Designing a nanobody against a Wallemia rhodanese domain-containing protein

The target is a rhodanese domain-containing protein from Wallemia, possibly a single domain of it: MNFVQYKDIKPLTEAPTEDKVLIDVREPNEVIQGSIPSSYNLPLSKFEHALDLDDAEFKNLYGFNNPASGNDHKRDSIFFCLSGKRAAIACDLATKRGIKNIHNYQGSYADWLANEQAREQKALD

The starting nanobody, numbered sequentially rather than by an antibody scheme: QVQLQESGGGLVQAGGSLRLSCAASGSISSDSVTTWYRQAPGKQREWVATMDSDGDAFYASSVEGRFTLSRDNAKNTVYLQMNSLKPEDTAVYYCNLFSGGEQYWGQGTQVTVSS

Every structure and every change in binding described here is a prediction, and none has been measured.

1. Problem: What does Phe98→Ala in the binder's CDR3 loop do? Solution: The mutant ranks far lower than the starting design. Phe98 rests against the target's Leu82 and Leu113, and with alanine the nanobody cannot be placed reliably. A methyl group probably covers too little of this hydrophobic patch.

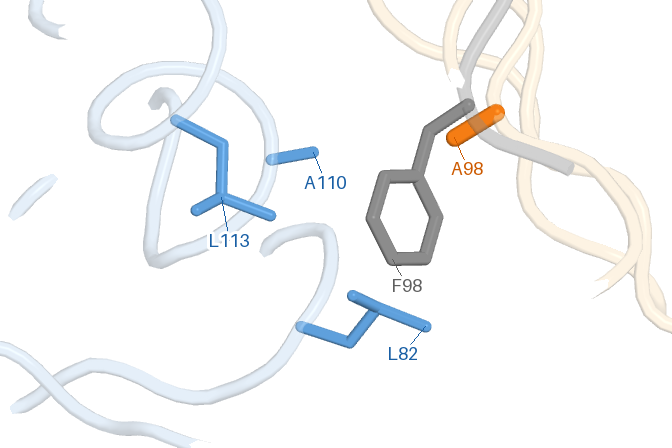
Phe98→Ala, with the old side chain in gray, the new one in orange and target residues Leu82, Ala110 and Leu113 in blue. Dashes in these pictures mark polar contacts in a single prediction; the discussion ignores those that don't recur across predictions.

2. Problem: How does Phe58→His in CDR2 fare? Solution: It is predicted to be very harmful. The phenyl ring lies against the target's Gly84 and Lys85, whereas histidine yields no dependable complex. The smaller, more polar ring may be a poor match for the glycine backbone and lysine's hydrocarbon stem.

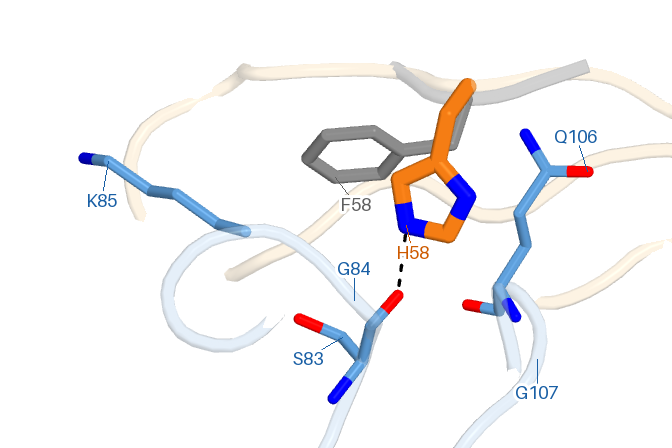
Phe58→His beside target residues Ser83, Gly84, Lys85, Gln106 and Gly107.

3. Problem: What about Phe58→Tyr at the same position? Solution: A much weaker binder is expected. Tyrosine adds only a hydroxyl to the ring that meets target Gly84 and Lys85, yet the binding mode becomes uncertain. Together with histidine, this suggests that the site disfavors polar atoms on the ring.

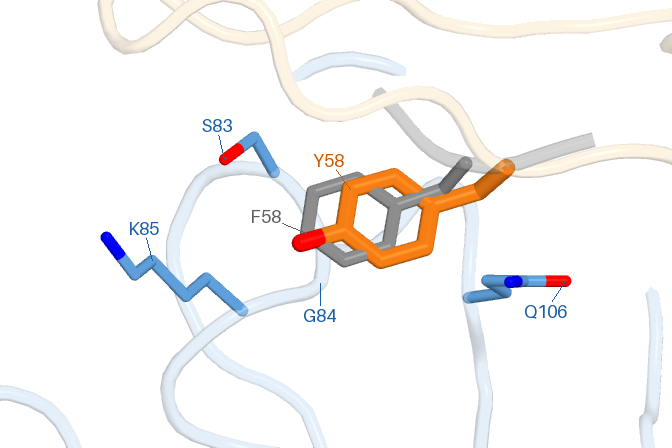
Phe58→Tyr with target residues Ser83, Gly84, Lys85 and Gln106.

4. Problem: What follows from Gln103→Leu in CDR3? Solution: This mutant ranks far higher and becomes the current lead. Glutamine lies along Leu113, Ala114 and Gln117 on a target helix, and leucine keeps the contacts with Leu113 and Gln117. With no new partner, the gain plausibly comes from setting a nonpolar side chain against the target's leucine.

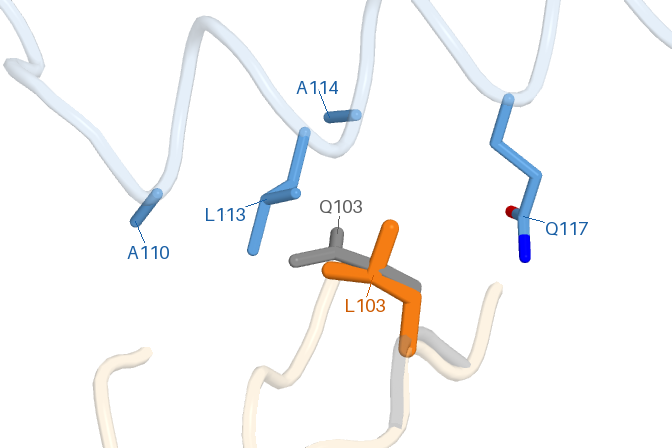
Gln103→Leu beside target residues Ala110, Leu113, Ala114 and Gln117.

5. Problem: How does Gly101→Leu in CDR3 compare with the new lead? Solution: It ranks about the same and is not kept. Glycine has no consistent target contact, and leucine only grazes the target's Gln33, while binder Leu103 picks up target Ala114. Position 101 seems too peripheral for the added bulk to matter.

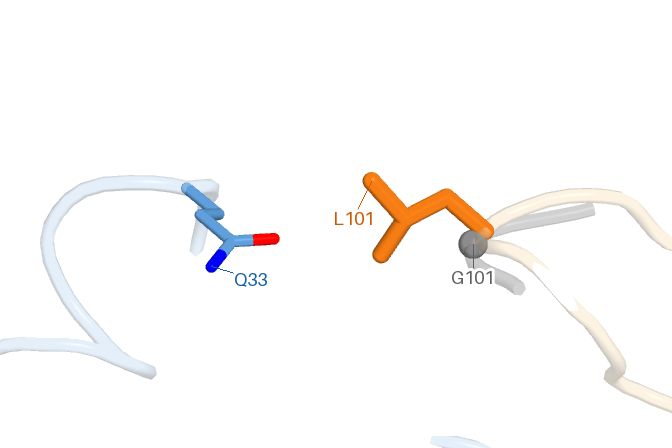
Gly101→Leu near the target's Gln33.

6. Problem: What happens when Val33→Phe in CDR1 is paired with Leu103→Phe? Solution: The pair ranks far below the current lead. Val33 nestles against target Leu82 and Ser83, and Leu103 against Leu113 and Gln117, but the mutant has no trustworthy placement. Either ring could crowd the interface, and their effects cannot be separated.

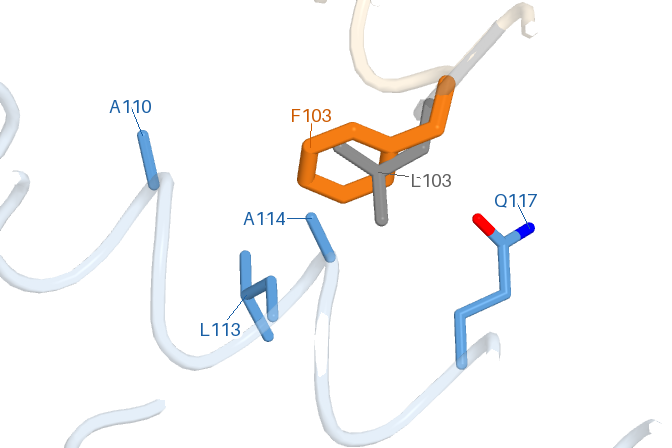
Leu103→Phe with target residues Ala110, Leu113, Ala114 and Gln117.

7. Problem: What do Phe58→Tyr and Leu103→His do together? Solution: They are predicted to weaken binding greatly. The complex becomes too uncertain to show what remains of the contacts with target Gly84 and Lys85, or Leu113 and Gln117. Tyr58 already fares badly alone, so this says little about histidine.

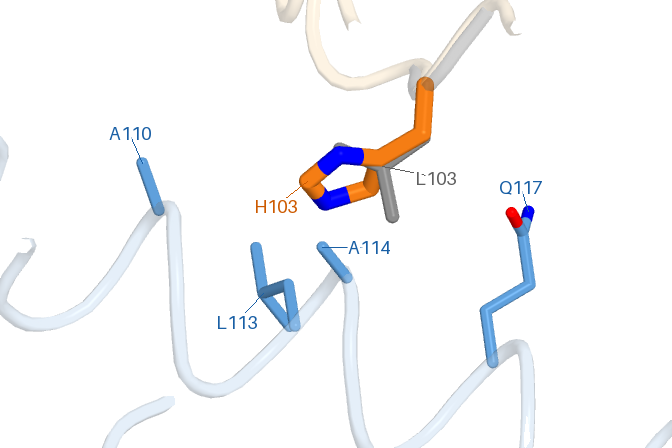
Leu103→His, overlaid on the earlier design's binding position, with target residues Ala110, Leu113, Ala114 and Gln117.

8. Problem: How does Val33→Tyr fare alongside Asn96→Tyr in CDR3? Solution: The mutant ranks far lower. Val33 sits against target Leu82 and Ser83, while Asn96 only just reaches Ala114. No convincing complex emerges with the tyrosines, perhaps for lack of room, though neither can be blamed individually.

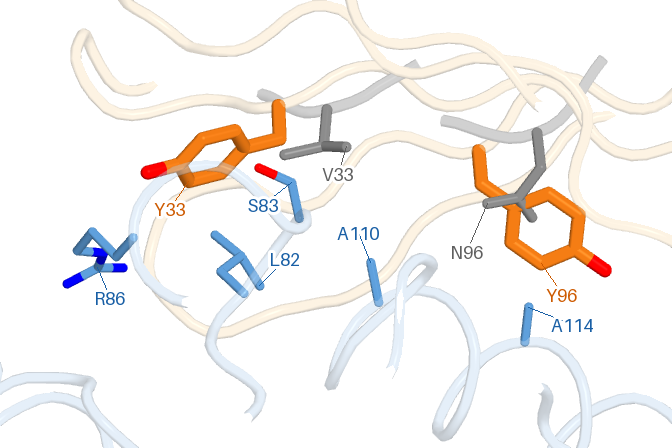
Val33→Tyr and Asn96→Tyr among target residues Leu82, Ser83, Arg86, Ala110 and Ala114.

9. Problem: What does Asn96→Ile do by itself? Solution: It is predicted to be very harmful. Both side chains merely brush target Ala114. Elsewhere, binder Arg45 gains a hydrogen bond to target Asn115, and binder Leu103 and Trp105 gain contacts with Ala114 and Ala118, respectively. These changes do not explain the drop.

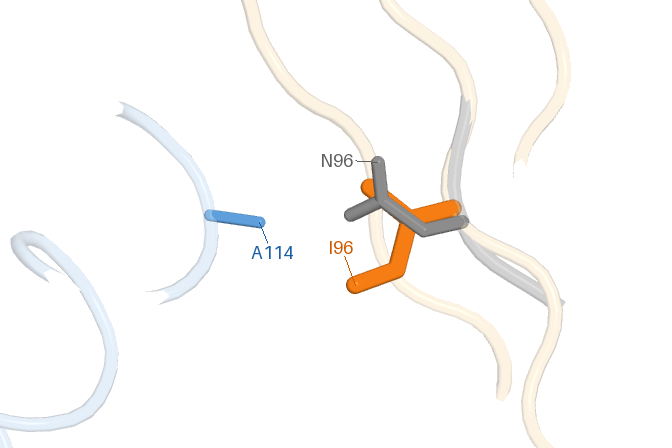
Asn96→Ile near the target's Ala114.

10. Problem: What comes of Asp52→Ser with Tyr59→Phe, both in CDR2? Solution: The expected result is a much weaker binder. Asp52 skims target Ser83 and Lys85, while serine skims only Ser83. Position 59 goes from a faint contact with target Gln106 to a backbone hydrogen bond. Losing a negative charge near Lys85 may hurt, but the pair does not isolate that effect.

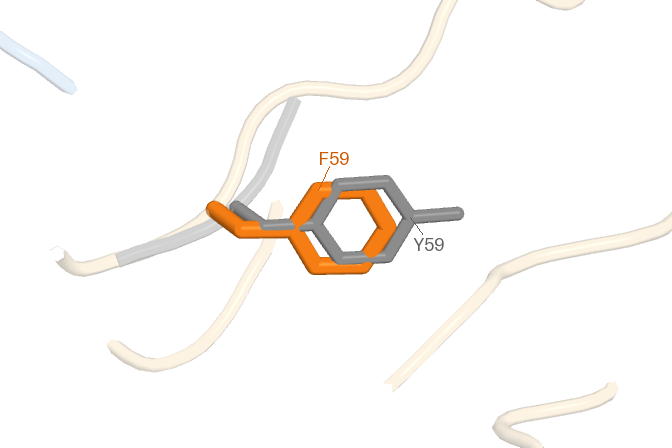
Tyr59→Phe, with no target residue near enough to be drawn.

11. Problem: How does Phe98→Gly compare with the current lead? Solution: It ranks far lower. Glycine removes the side chain that covers target Leu82 and Leu113, and the nanobody's placement again becomes unreliable. This echoes the alanine mutant and suggests that the ring is a hydrophobic anchor.

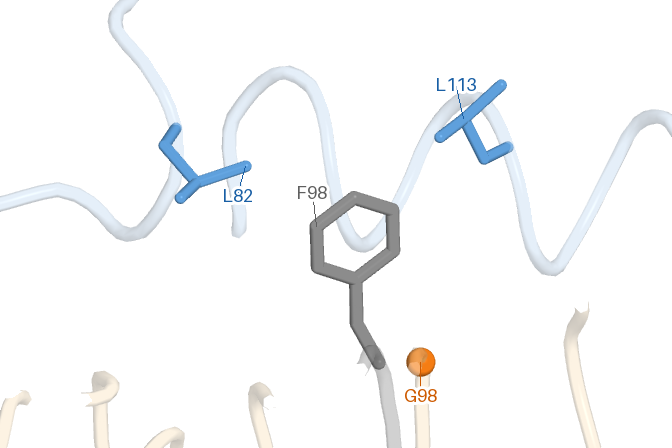
Phe98→Gly beside target residues Leu82 and Leu113.

12. Problem: What is the effect of Asp56→Glu in CDR2? Solution: The mutant is expected to be a weaker binder. Both acids lean on the target's Lys85 and form a salt bridge with it, so the contacts do not account for the difference. The longer, more flexible glutamate may be harder to accommodate.

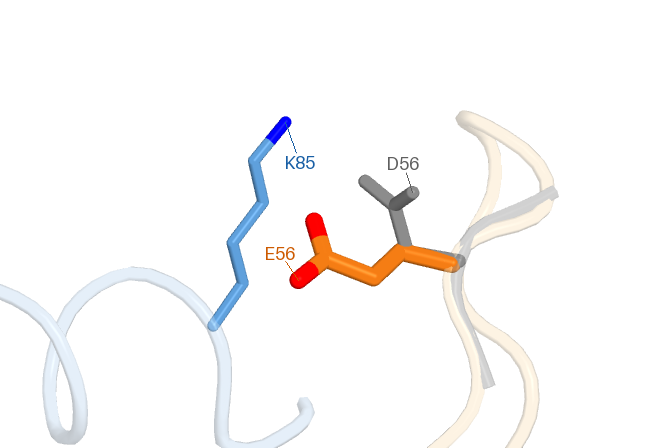
Asp56→Glu next to the target's Lys85.

13. Problem: Where does Leu103→Tyr land? Solution: It ranks far below the current lead. Leucine's fit against target Leu113 and Gln117 gives way to an uncertain binding mode. Here a ring at position 103 is tested alone, and it appears too bulky or too polar for this face of the helix.

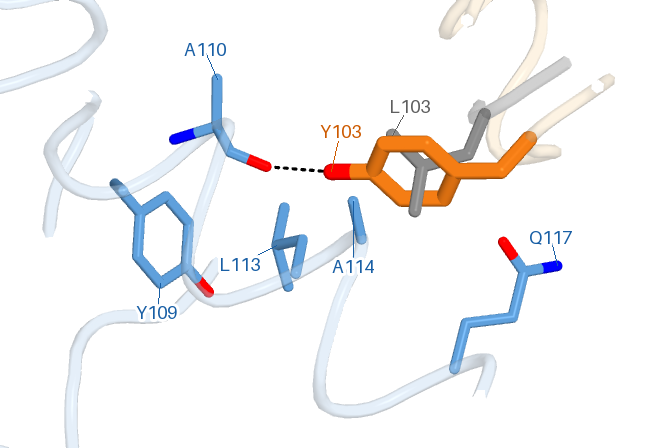
Leu103→Tyr with target residues Tyr109, Ala110, Leu113, Ala114 and Gln117.

14. Problem: What does Asp56→Ser do? Solution: It is predicted to be helpful and joins Leu103 in the current lead. Serine gives up the salt bridge and hardly reaches target Lys85. However, binder Asp52 now rests on target Ser83 and hydrogen bonds to it, while binder Asp54 settles against Lys85. A small, neutral residue may let these neighboring acids engage better.

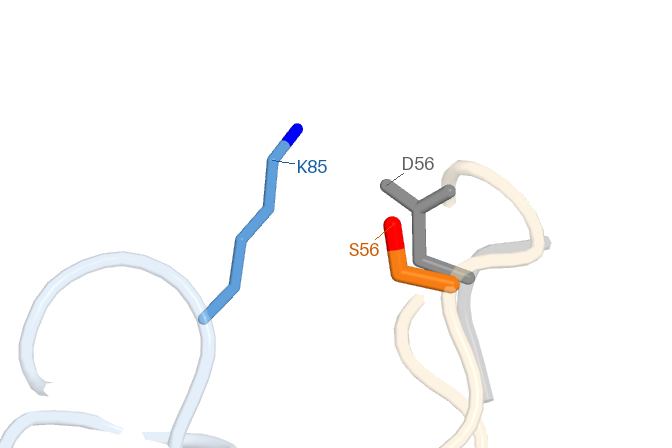
Asp56→Ser next to the target's Lys85.

15. Problem: How do Asp52→Ser and Tyr59→Met fare on this lead? Solution: Together they rank far lower. Ser52 keeps the hydrogen bond to target Ser83 but loses the close packing, and Met59 loses the backbone hydrogen bond that Tyr59 makes to target Gln106 in this lead. Either loss could contribute.

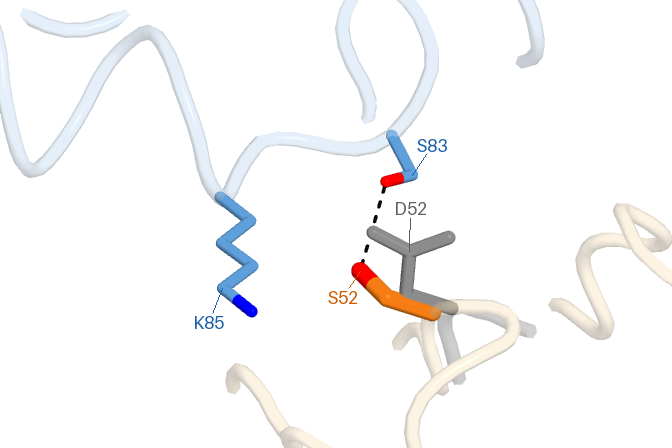
Asp52→Ser beside target residues Ser83 and Lys85.

16. Problem: What happens with Leu103→Gln, a return to the starting residue? Solution: Predicted binding is much weaker. Like leucine in this lead, glutamine contacts target Leu113, Ala114 and Gln117, and it adds a hydrogen bond to the backbone of Ala110. That bond apparently fails to repay the cost of taking a polar amide out of water.

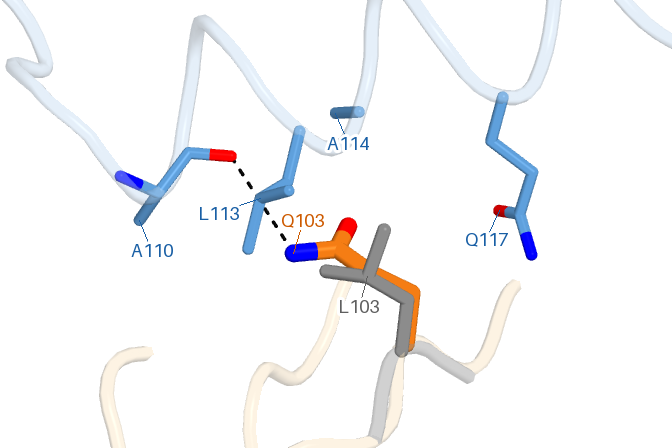
Leu103→Gln with target residues Ala110, Leu113, Ala114 and Gln117.

17. Problem: What comes of combining Asn96→Thr and Leu103→Ile? Solution: The mutant ranks higher, and both replacements enter the current lead. Thr96, like asparagine, only grazes target Ala114. Ile103 keeps the contacts with target Leu113, Ala114 and Gln117 and adds a backbone hydrogen bond to Gln117, while binder Arg45 gains a hydrogen bond to target Asn115. The nanobody may sit better along the helix, but neither replacement can take sole credit.

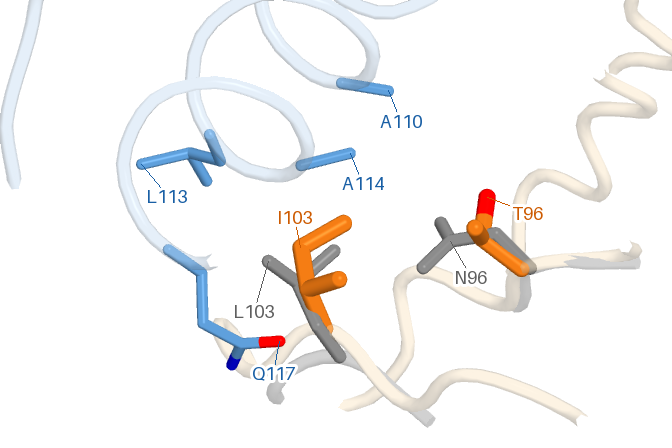
Leu103→Ile and Asn96→Thr beside target residues Ala110, Leu113, Ala114 and Gln117.

18. Problem: What is the effect of Ser56→Arg? Solution: It is predicted to be harmful, so serine stays. Arginine presses against target Lys85, which serine scarcely reaches, but binder Asp52 loses its hydrogen bond and packing with target Ser83, and binder Asp54 its packing with Lys85. A long side chain probably disturbs these neighbors, and its positive charge may also repel the lysine.

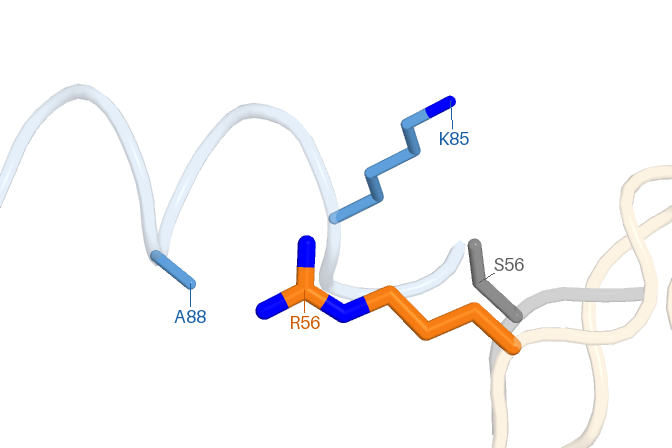
Ser56→Arg near target residues Lys85 and Ala88.

The best design carries Asp56→Ser, Asn96→Thr and Gln103→Ile. It ranks far higher than the start, and its interface is predicted with confidence.

Its sequence is: QVQLQESGGGLVQAGGSLRLSCAASGSISSDSVTTWYRQAPGKQREWVATMDSDGSAFYASSVEGRFTLSRDNAKNTVYLQMNSLKPEDTAVYYCTLFSGGEIYWGQGTQVTVSS

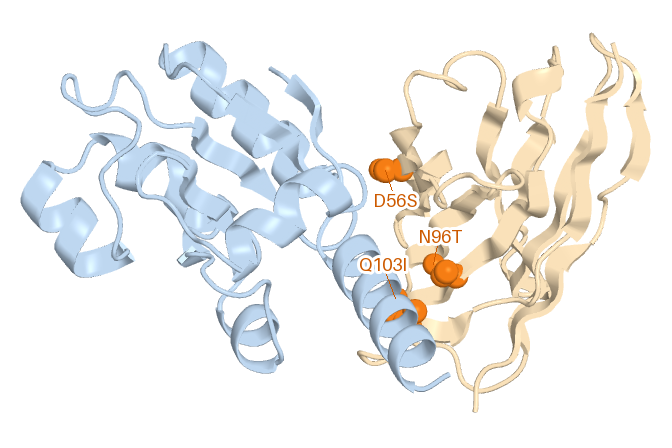
The whole final complex, with the target in pale blue, the binder in pale orange and the side chains that differ from the start as orange spheres.

What the predictions favor against this target is nonpolar contact of a suitable size. They favor phenylalanine at binder position 98, over target Leu82 and Leu113, and at 58, against Gly84 and Lys85. Position 103 does best with a branched aliphatic side chain along the target helix, either leucine or, paired with Thr96, isoleucine. Valine remains the safest choice at 33, although larger residues there appear only in double mutants.

Around the target's Ser83 and Lys85, the favored arrangement is binder Asp52 making a hydrogen bond, Asp54 making a salt bridge, and a small, neutral serine at 56. The nanobody's framework also contributes in the model, though it is never varied: Tyr37, Arg45 and Trp105 hydrogen bond to target Asp111, Asn115 and Gln117, respectively, and Trp47 lies against Gln106 and Gly107.

The predictions argue against stripping the ring from binder position 98, a polar ring at 58, glutamine or tyrosine at 103, isoleucine at 96 and long, charged side chains at 56. They also give reason for caution with other rings at 103 and with serine at 52, which fare badly in pairs. An extra hydrogen bond or salt bridge does not guarantee a higher rank here, so judge each side chain by the surface it faces and by its effect on its neighbors.